# Reading a minibinder's interface with a DotI/IcmL/TraM family protein

The target is a DotI/IcmL/TraM family protein from Escherichia.

Target sequence: MKKTPVSPSPKETPYSAAIAQHQEARLNVAFTRRLLGCNGWLGIALTGAIVINGYLAWKVANPPLAVVASDNGRIIPLPAMNKATYSDADIIDYGARATRANFTLDFVHYREQINARQDSFSDEGFVSYYNALVSSGILEKVKEKRMNLSVLTSSGIIQSKGVLDNGHYAWRVQYPITLRLNGQSTSLPPQNFILTMMIETADPRLKKDGLNITQVITQEPRS

Starting binder: SSEEKRKILLEMGRLLIQDFGPDDVEEILEYMAENDKLFKGMSEEEVKEFDELFLKEVEIAKEAQ

In silico complex, binder last:
């Protein structure tokens, strides 16, 4: 029982059908619920439970800054976002592991592989990462030349660290990297870049390891 | 904030136009629809506002060709 699904005429805009498809995908849950008939009361109850649980989860995730004591007399401090929670060596290792994961793409699954990295990034960081792939020409070669990307990383150097204006502690780490693009019958020469990664503290209940990547920049080395 | 989120998403939209090309708008929109994490936390009204601004970005990119 779909409303007239025939693609709209291009006379309105050249992309009317594509816009409709995008908006329909975003609304599929609500549309499907209406198509299934009398699930309205279940939807209201589920929505209410989601709201209540979301509010409660938010309150648990955003406790007061005061130290929380346990029933056993232990003091269980909440993670401080304005302090370095990891050693320099641990952060350098984290960024190296992230770099290897971020720059391992195969030409068949690269869209899915890129999207799988989102959970390690802030929204701004993910845009920065995608920009690094586009601006370096890597994504064109993986897509158009059907090549697989891999990376070798050297030991990183912390360029700077400290508390940002948003109150989070952050590290800016720089890695010399070598990118390799291999096709079925040809391989491109290795390309060297300097990768700069901004890593910030994050709530460990929301982000793995309590860290969030907020910027990725690739630069040509001086040679 | 919702304004910062919209600005970030428009920057992503510009990158997608650069990656796919401004003539492949349907592929870009399909990619965005399959990647629901991009729109996490946005209302239906905010998404519609983004779609309108994104189409303007597509037209700007086509004129620059």
């Amino acid at each position: 029982m779909k409303k007239t699904p025939v693609s709209p005429s291009p006379k309105e805009t050249p992309y009317s059908a594509a816009i409709a498809q995008h908006q329909e995908a975003r609304l599929n849950v609500a549309f499907t619920r209406r198509l299934l008939g009398c699930n309205g009361w279940l939807g209201i109850a589920l929505t209410g439970a989601i709201v209540i649980n979301g509010y409660l989860a938010w309150k648990v995730a955003n406790p007061p800054l005061a130290v929380v004591a346990s029933d056993n007399g232990r003091i269980i401090p909440l993670p401080a976002m304005n302090k370095a929670t990891y050693s320099d060596a641990d952060i350098i290792d984290y960024g190296a592991r992230a770099t290897r994961a971020n720059f391992t793409l195969d030409f068949v699954h690269y869209r899915e592989q890129i999207n799988a990295r989102q959970d390690s990034f802030s929204d701004e960081g993910f845009v920065s990462y995608y920009n690094a792939l586009v601006s370096s020409g890597i994504l064109e070669k993986v897509k158009e030349k059907r090549m697989n990307l891999s990376v070798l990383t050297s030991s990183g150097i912390i360029q700077s660290k400290g508390v940002l204006d948003n109150g989070h502690y952050a590290w800016r780490v720089q890695y010399p990297i070598t990118l390799r693009l291999n096709g079925q019958s040809t391989s491109l020469p290795p390309q060297n870049f300097i990768l700069t990664m901004m890593i910030e503290t994050a709530d460990p209940r929301l982000k793995k390891d309590g860290l969030n990547i907020t910027q990725v920049i690739t630069q040509e080395p001086r040679s | 904030s919702s304004e910062e989120k919209r600005k970030i998403l428009l920057e992503m939209g510009r990158l997608l136009i650069q990656d796919f090309g401004p003539d492949d708008v349907e592929e870009i929109l399909e990619y965005m629809a399959e990647n629901d994490k991009l729109f996490k936390g946005m209302s239906e009204e905010e998404v519609k506002e983004f779609d309108e601004l994104f189409l303007k970005e597509v037209e700007i990119a086509k004129e620059a060709q």

Every structure and outcome here is a computed prediction, with nothing measured in the laboratory.

## The binder's helices

Binder Leu16 packs against target Tyr130, while binder Ala33 has no steady partner. How do p.Leu16Met and p.Ala33Asp together affect the favourability of binding?

Prediction: It drops sharply. The variant cannot be placed reliably on the target. Flexible methionine may fit the ring poorly, or aspartate may destabilise helix 2. The starting binder remains the parent, the design to beat.

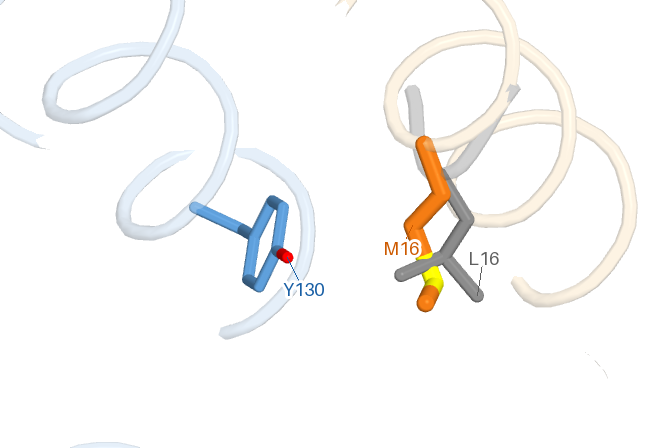
Close-up of p.Leu16Met with target Tyr130, showing the old side chain in gray, the new in orange and the target in blue. The close-ups each come from a single predicted structure, whose polar contacts are dashed; the text counts only contacts that most of the models share.

Binder Val58, in helix 3, rests against target Tyr15. Would p.Val58Ala be preferred over the parent?

Prediction: No, the parent is expected to bind far better. No credible complex emerges, perhaps because alanine offers too little nonpolar surface to support this arrangement.

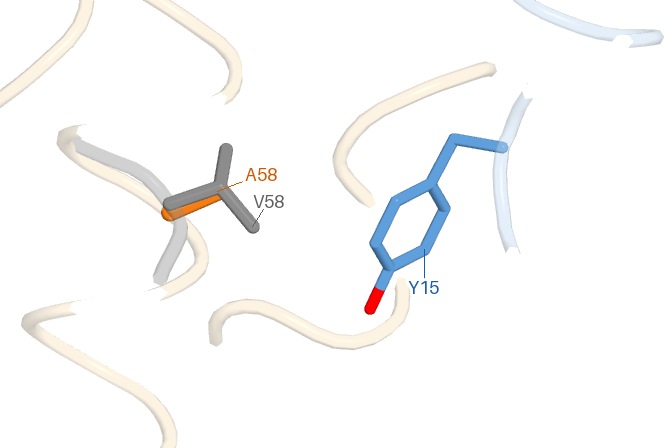
The replacement p.Val58Ala with target Tyr15.

In helix 3, binder Asp51 hydrogen-bonds to target Gln23, and binder Lys62 both hydrogen-bonds to and packs against target Tyr15. Is p.Asp51Tyr with p.Lys62Arg positive, negative or null for affinity?

Prediction: Positive, most likely, and this variant becomes the parent. The binder moves, bringing its Tyr51 against target Ile52 and leaving its Arg62 without a steady partner. An aromatic ring plausibly suits that nonpolar surface better than a carboxylate, though neither replacement can be credited alone.

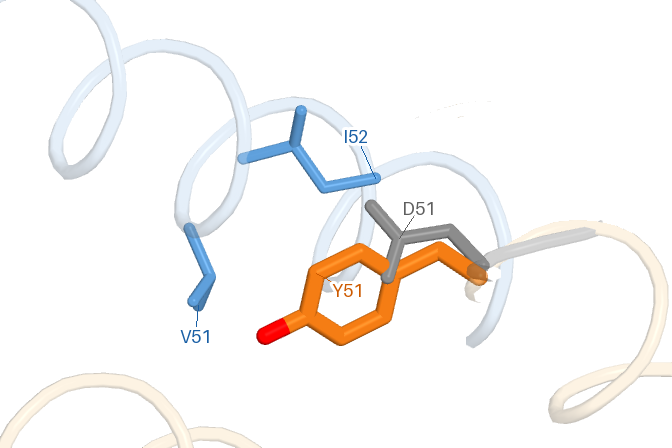
The replacement p.Asp51Tyr with target Val51 and Ile52.

Binder Tyr31, in helix 2, lies against target Asn115 and hydrogen-bonds to it, while binder Arg62 is unengaged. Would one anticipate weaker binding from p.Tyr31Leu with p.Arg62Lys?

Prediction: Yes, much weaker binding is anticipated, and the binder's placement becomes uncertain. Leucine has neither ring nor hydroxyl, a plausible cause, although the lysine may contribute.

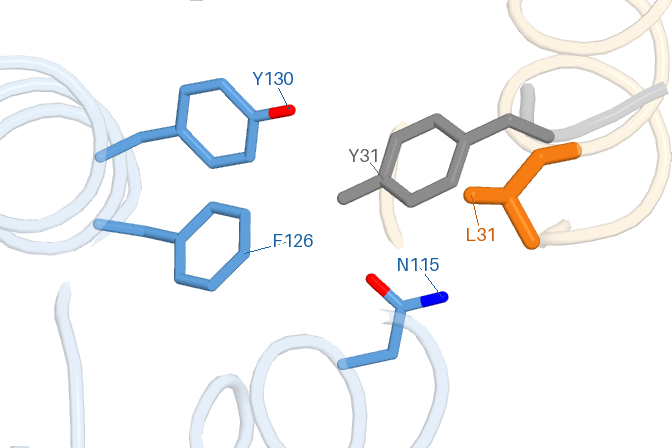
The replacement p.Tyr31Leu with target Asn115, Phe126 and Tyr130.

Binder Leu16 touches target Tyr130, and binder Leu55 now meets target Trp41 and Ile44. Do p.Leu16Pro and p.Leu55Pro make a better or a worse binder?

Prediction: A far worse binder, with no dependable modelled pose. Proline cannot donate a backbone hydrogen bond, so these replacements probably distort helices 1 and 3 as well as removing leucine packing.

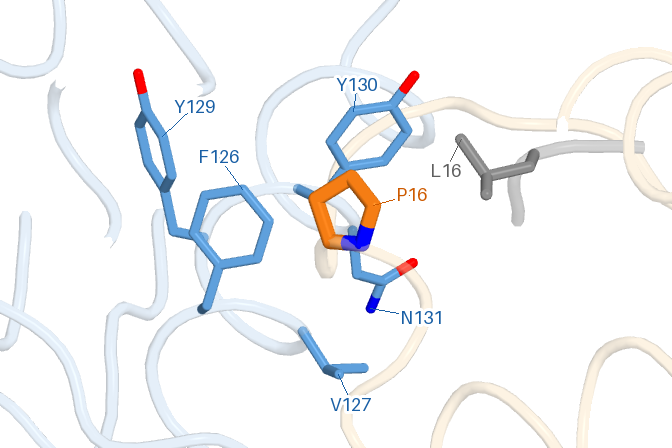
The replacement p.Leu16Pro with target Phe126, Val127 and Tyr130.

Binder Leu29 sits against target Thr47, and binder Glu59 against target Trp41. What happens to the favourability of binding with p.Leu29Ser and p.Glu59Ile?

Prediction: It falls steeply, leaving no trustworthy contacts to inspect. Small, polar serine may deprive helix 2 of packing, while branched isoleucine may sit awkwardly in helix 3.

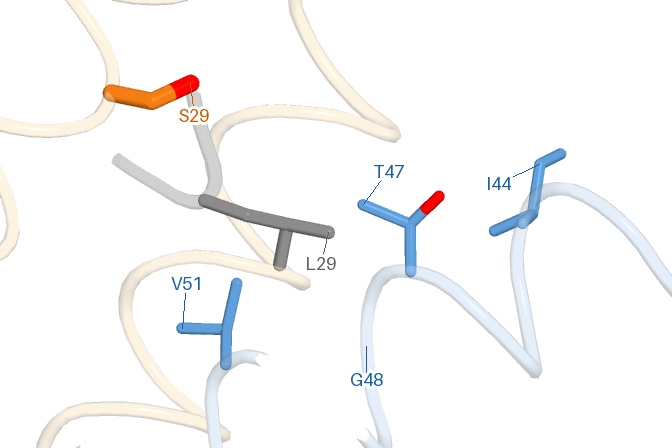
The replacement p.Leu29Ser with target Ile44, Thr47, Gly48 and Val51.

Consider again binder Tyr31, bonded to target Asn115, and the binder's unengaged Arg62. Would p.Tyr31Asn with p.Arg62Ser be preferred for engaging the target?

Prediction: No, the parent's computed binding is far better. The variant finds no convincing placement. Asparagine can form hydrogen bonds but may lack the necessary reach and surface; the serine's share is unknown.

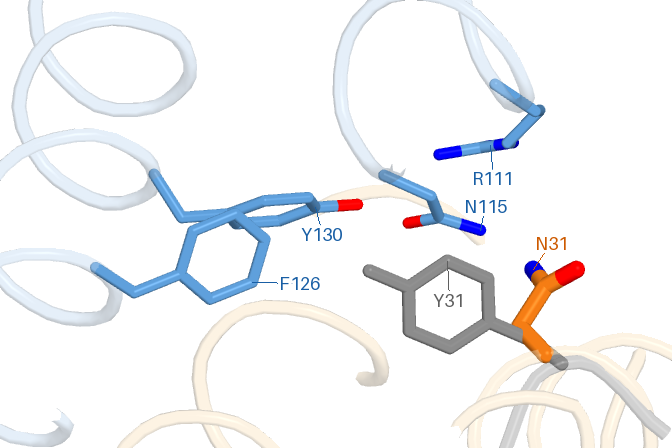
The replacement p.Tyr31Asn with target Arg111, Asn115, Phe126 and Tyr130.

## The loop and its flanking helices

Binder Asp36, in the loop after helix 2, only grazes target Tyr55 and Trp58. How should p.Asp36Leu be rated for affinity: positive, negative or null?

Prediction: Strongly positive, most likely, and this variant becomes the parent. The binder repositions, and its Leu36 packs against target Phe126. Binder Asn35 and Lys37 gain backbone hydrogen bonds with target Gln118. Target Asp123 gains packing from binder Leu38 and loses it from binder Lys5. A nonpolar side chain probably settles against the phenyl ring without the cost of stripping water from a charge, drawing the neighbouring loop into place.

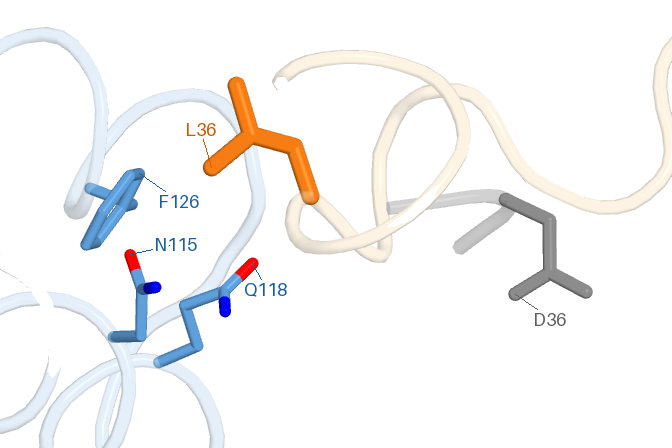
The replacement p.Asp36Leu with target Asn115, Gln118 and Phe126.

Besides its backbone bond, binder Lys37 forms a salt bridge with target Asp119. Binder Val25, in helix 2, has no lasting target contact. Should one expect p.Val25Leu with p.Lys37Leu to bind less well?

Prediction: Yes, weaker binding is expected. In a shifted pose, binder Leu37 keeps the backbone bond and packs against target Gln118, but the salt bridge is gone. That packing may not repay the lost charge pair, and extra bulk at binder position 25 could also matter.

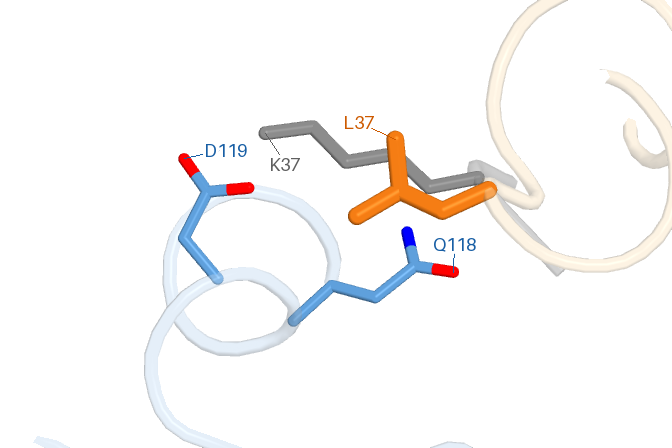
The replacement p.Lys37Leu with target Gln118 and Asp119.

In this parent's pose, binder Tyr51 and Glu59 no longer touch the target consistently. Do p.Tyr51Phe and p.Glu59Asp yield a better or a worse binder?

Prediction: A worse binder. One side chain loses a hydroxyl, the other shortens, and the pose moves. Neither new residue engages the target, so the contacts do not explain the loss.

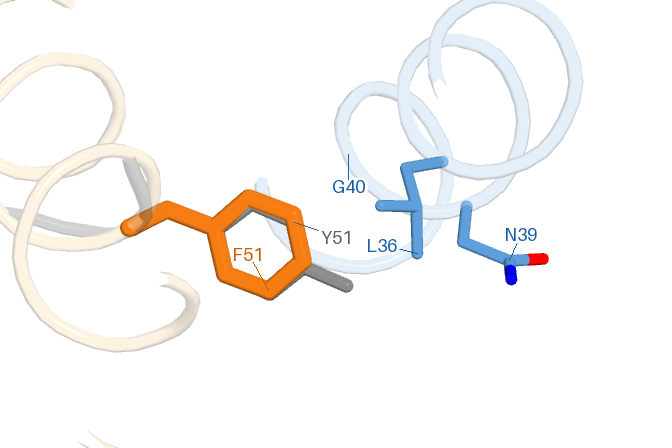
The replacement p.Tyr51Phe with target Leu36, Asn39 and Gly40.

Binder Lys40 lies in the loop without a regular target partner. How does p.Lys40Trp affect the thermodynamic favourability of binding?

Prediction: It goes down greatly, and no reliable complex is modelled. No lost contact accounts for this, though the bulky indole might disturb the loop's shape.

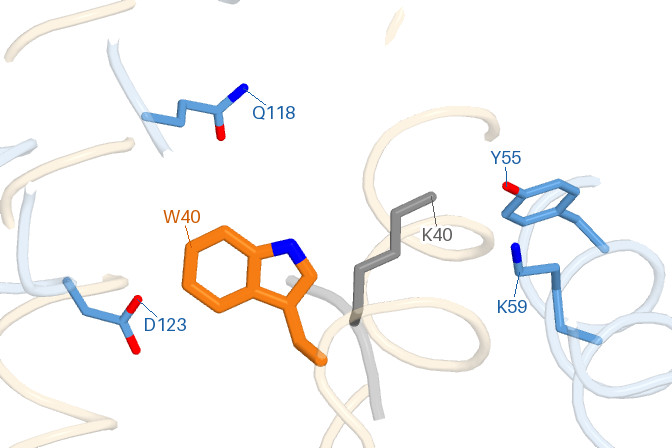
The replacement p.Lys40Trp with target Tyr55, Lys59, Gln118 and Asp123.

At the binder's C-terminal end, Arg62 and Gln65 both lack steady target contacts. Would p.Arg62Ile with p.Gln65Val be preferred over the parent?

Prediction: No, the parent is expected to bind better. The pose changes, but neither nonpolar newcomer finds a target surface to cover. The contacts leave the cause open.

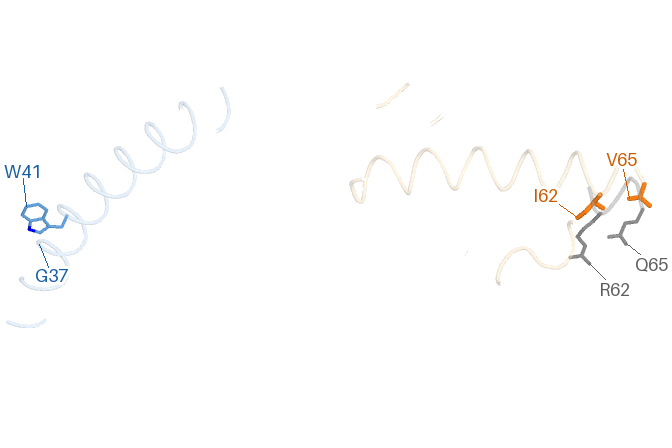
The replacements p.Arg62Ile and p.Gln65Val with target Gly37 and Trp41.

Binder Glu44, early in helix 3, makes no persistent contact with the target. Is p.Glu44Asn positive, negative or null for affinity?

Prediction: Strongly negative, most likely, with no well-defined pose. Contacts offer no explanation, but glutamate generally stabilises a helix's first turn better than asparagine, so the binder's own fold may suffer.

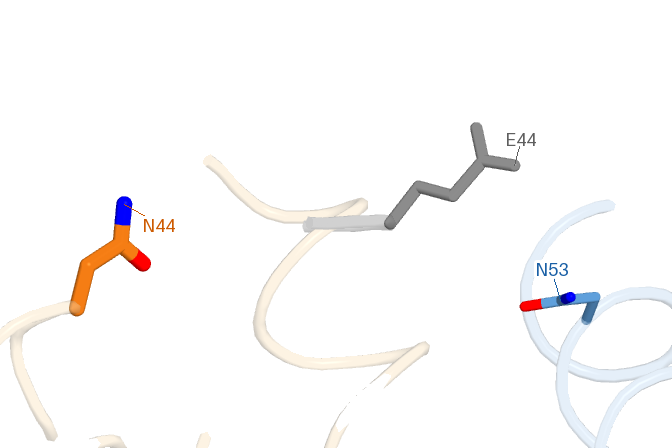
The replacement p.Glu44Asn with target Asn53.

## Around target Arg111, Phe126 and Tyr130

Binder Asp19, in helix 1, forms salt bridges with target Arg111 and Lys143. It also hydrogen-bonds to target Tyr130, packs against that residue and Leu139, and shares a backbone hydrogen bond with target Lys143. Would one anticipate weaker binding from p.Asp19Tyr?

Prediction: Yes, far weaker binding is anticipated, and the binder loses any assured placement. A compact carboxylate suits a site between two positive charges, whereas tyrosine is neutral and probably crowds it.

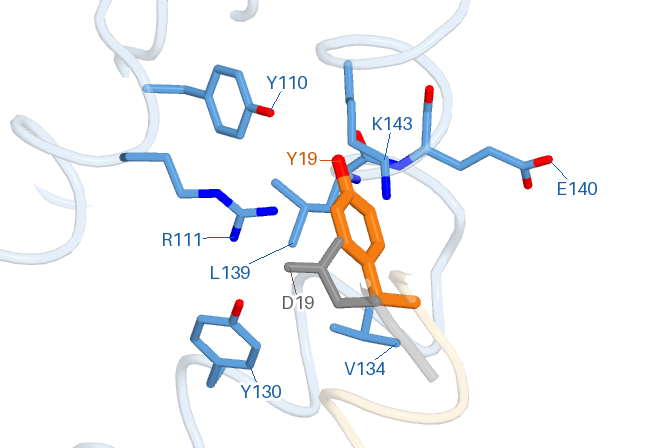
The replacement p.Asp19Tyr with target Arg111, Tyr130, Leu139 and Lys143.

Binder Tyr31 here packs against target Arg111 and Asn115, hydrogen-bonding to the latter, while binder Arg62 remains unengaged. Does p.Tyr31Val with p.Arg62Lys improve or worsen the binder?

Prediction: It becomes far worse, with no credible pose. Leucine, asparagine and valine at binder position 31 all accompany large losses, suggesting that tyrosine's combination of ring and hydroxyl matters. Each comes with a replacement at position 62, however, so this remains an inference.

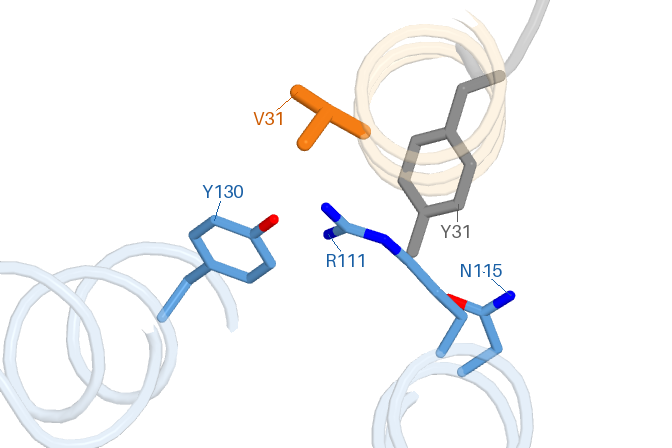
The replacement p.Tyr31Val with target Arg111, Asn115 and Tyr130.

Binder Leu15, in helix 1, nestles against target Tyr130 and Asn131. How does the favourability of binding respond to p.Leu15Phe?

Prediction: It goes down markedly. Phenylalanine retains both partners and adds target Val127, yet the binder shifts. The rigid, larger ring may push the helix away from its best fit, so touching more of the target need not help.

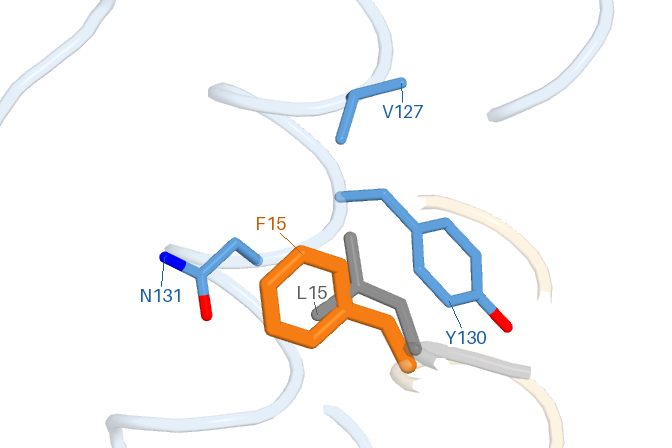
The replacement p.Leu15Phe with target Val127, Tyr130 and Asn131.

Binder Leu36 leans on target Phe126, and binder Arg62 has no steady partner. Would p.Leu36Thr with p.Arg62Lys be preferred for engaging the target?

Prediction: No, the parent is modelled to bind better. The pose shifts, and binder Thr36 holds no stable contact. Binder Met12 also loses target Phe126, and binder Asn35 loses its backbone bond with target Gln118. Threonine seems too small and polar to anchor the loop, although an effect of the lysine cannot be excluded.

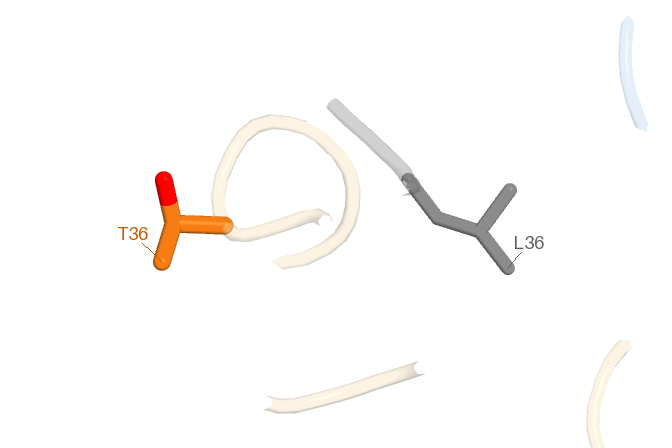
The replacement p.Leu36Thr, with no target residue near enough to draw.

## The whole interface

The best design carries p.Asp36Leu, p.Asp51Tyr and p.Lys62Arg. Its interface is confidently modelled, and it is predicted to bind far better than the start.

Final binder: SSEEKRKILLEMGRLLIQDFGPDDVEEILEYMAENLKLFKGMSEEEVKEFYELFLKEVEIAREAQ

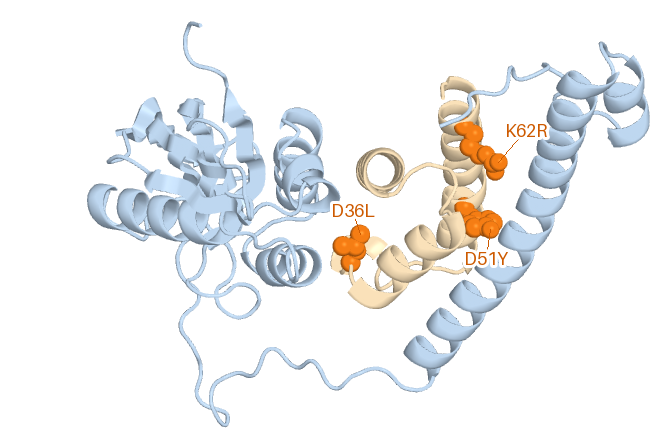
The final complex, with the target pale blue, the binder pale orange and side chains that differ from the start as orange spheres.

What, then, does this target want? On binder helix 1, the predictions favour aspartate at position 19, between target Arg111 and Lys143, and moderately sized nonpolar side chains, Met12, Leu15 and Leu16, around target Tyr130. On helix 2, they appear to favour Tyr31, reaching target Arg111 and Asn115. In the loop, they favour nonpolar Leu36 against target Phe126, backbone hydrogen bonds with target Gln118 and, less certainly, a positive charge at position 37 facing target Asp119.

They disfavour aromatic bulk at binder positions 15, 19 and 40, polar residues at 36, and prolines within the helices. Helix 3 also deserves care: it makes no steady target contact in the final model, yet variants altering it are predicted to bind less well.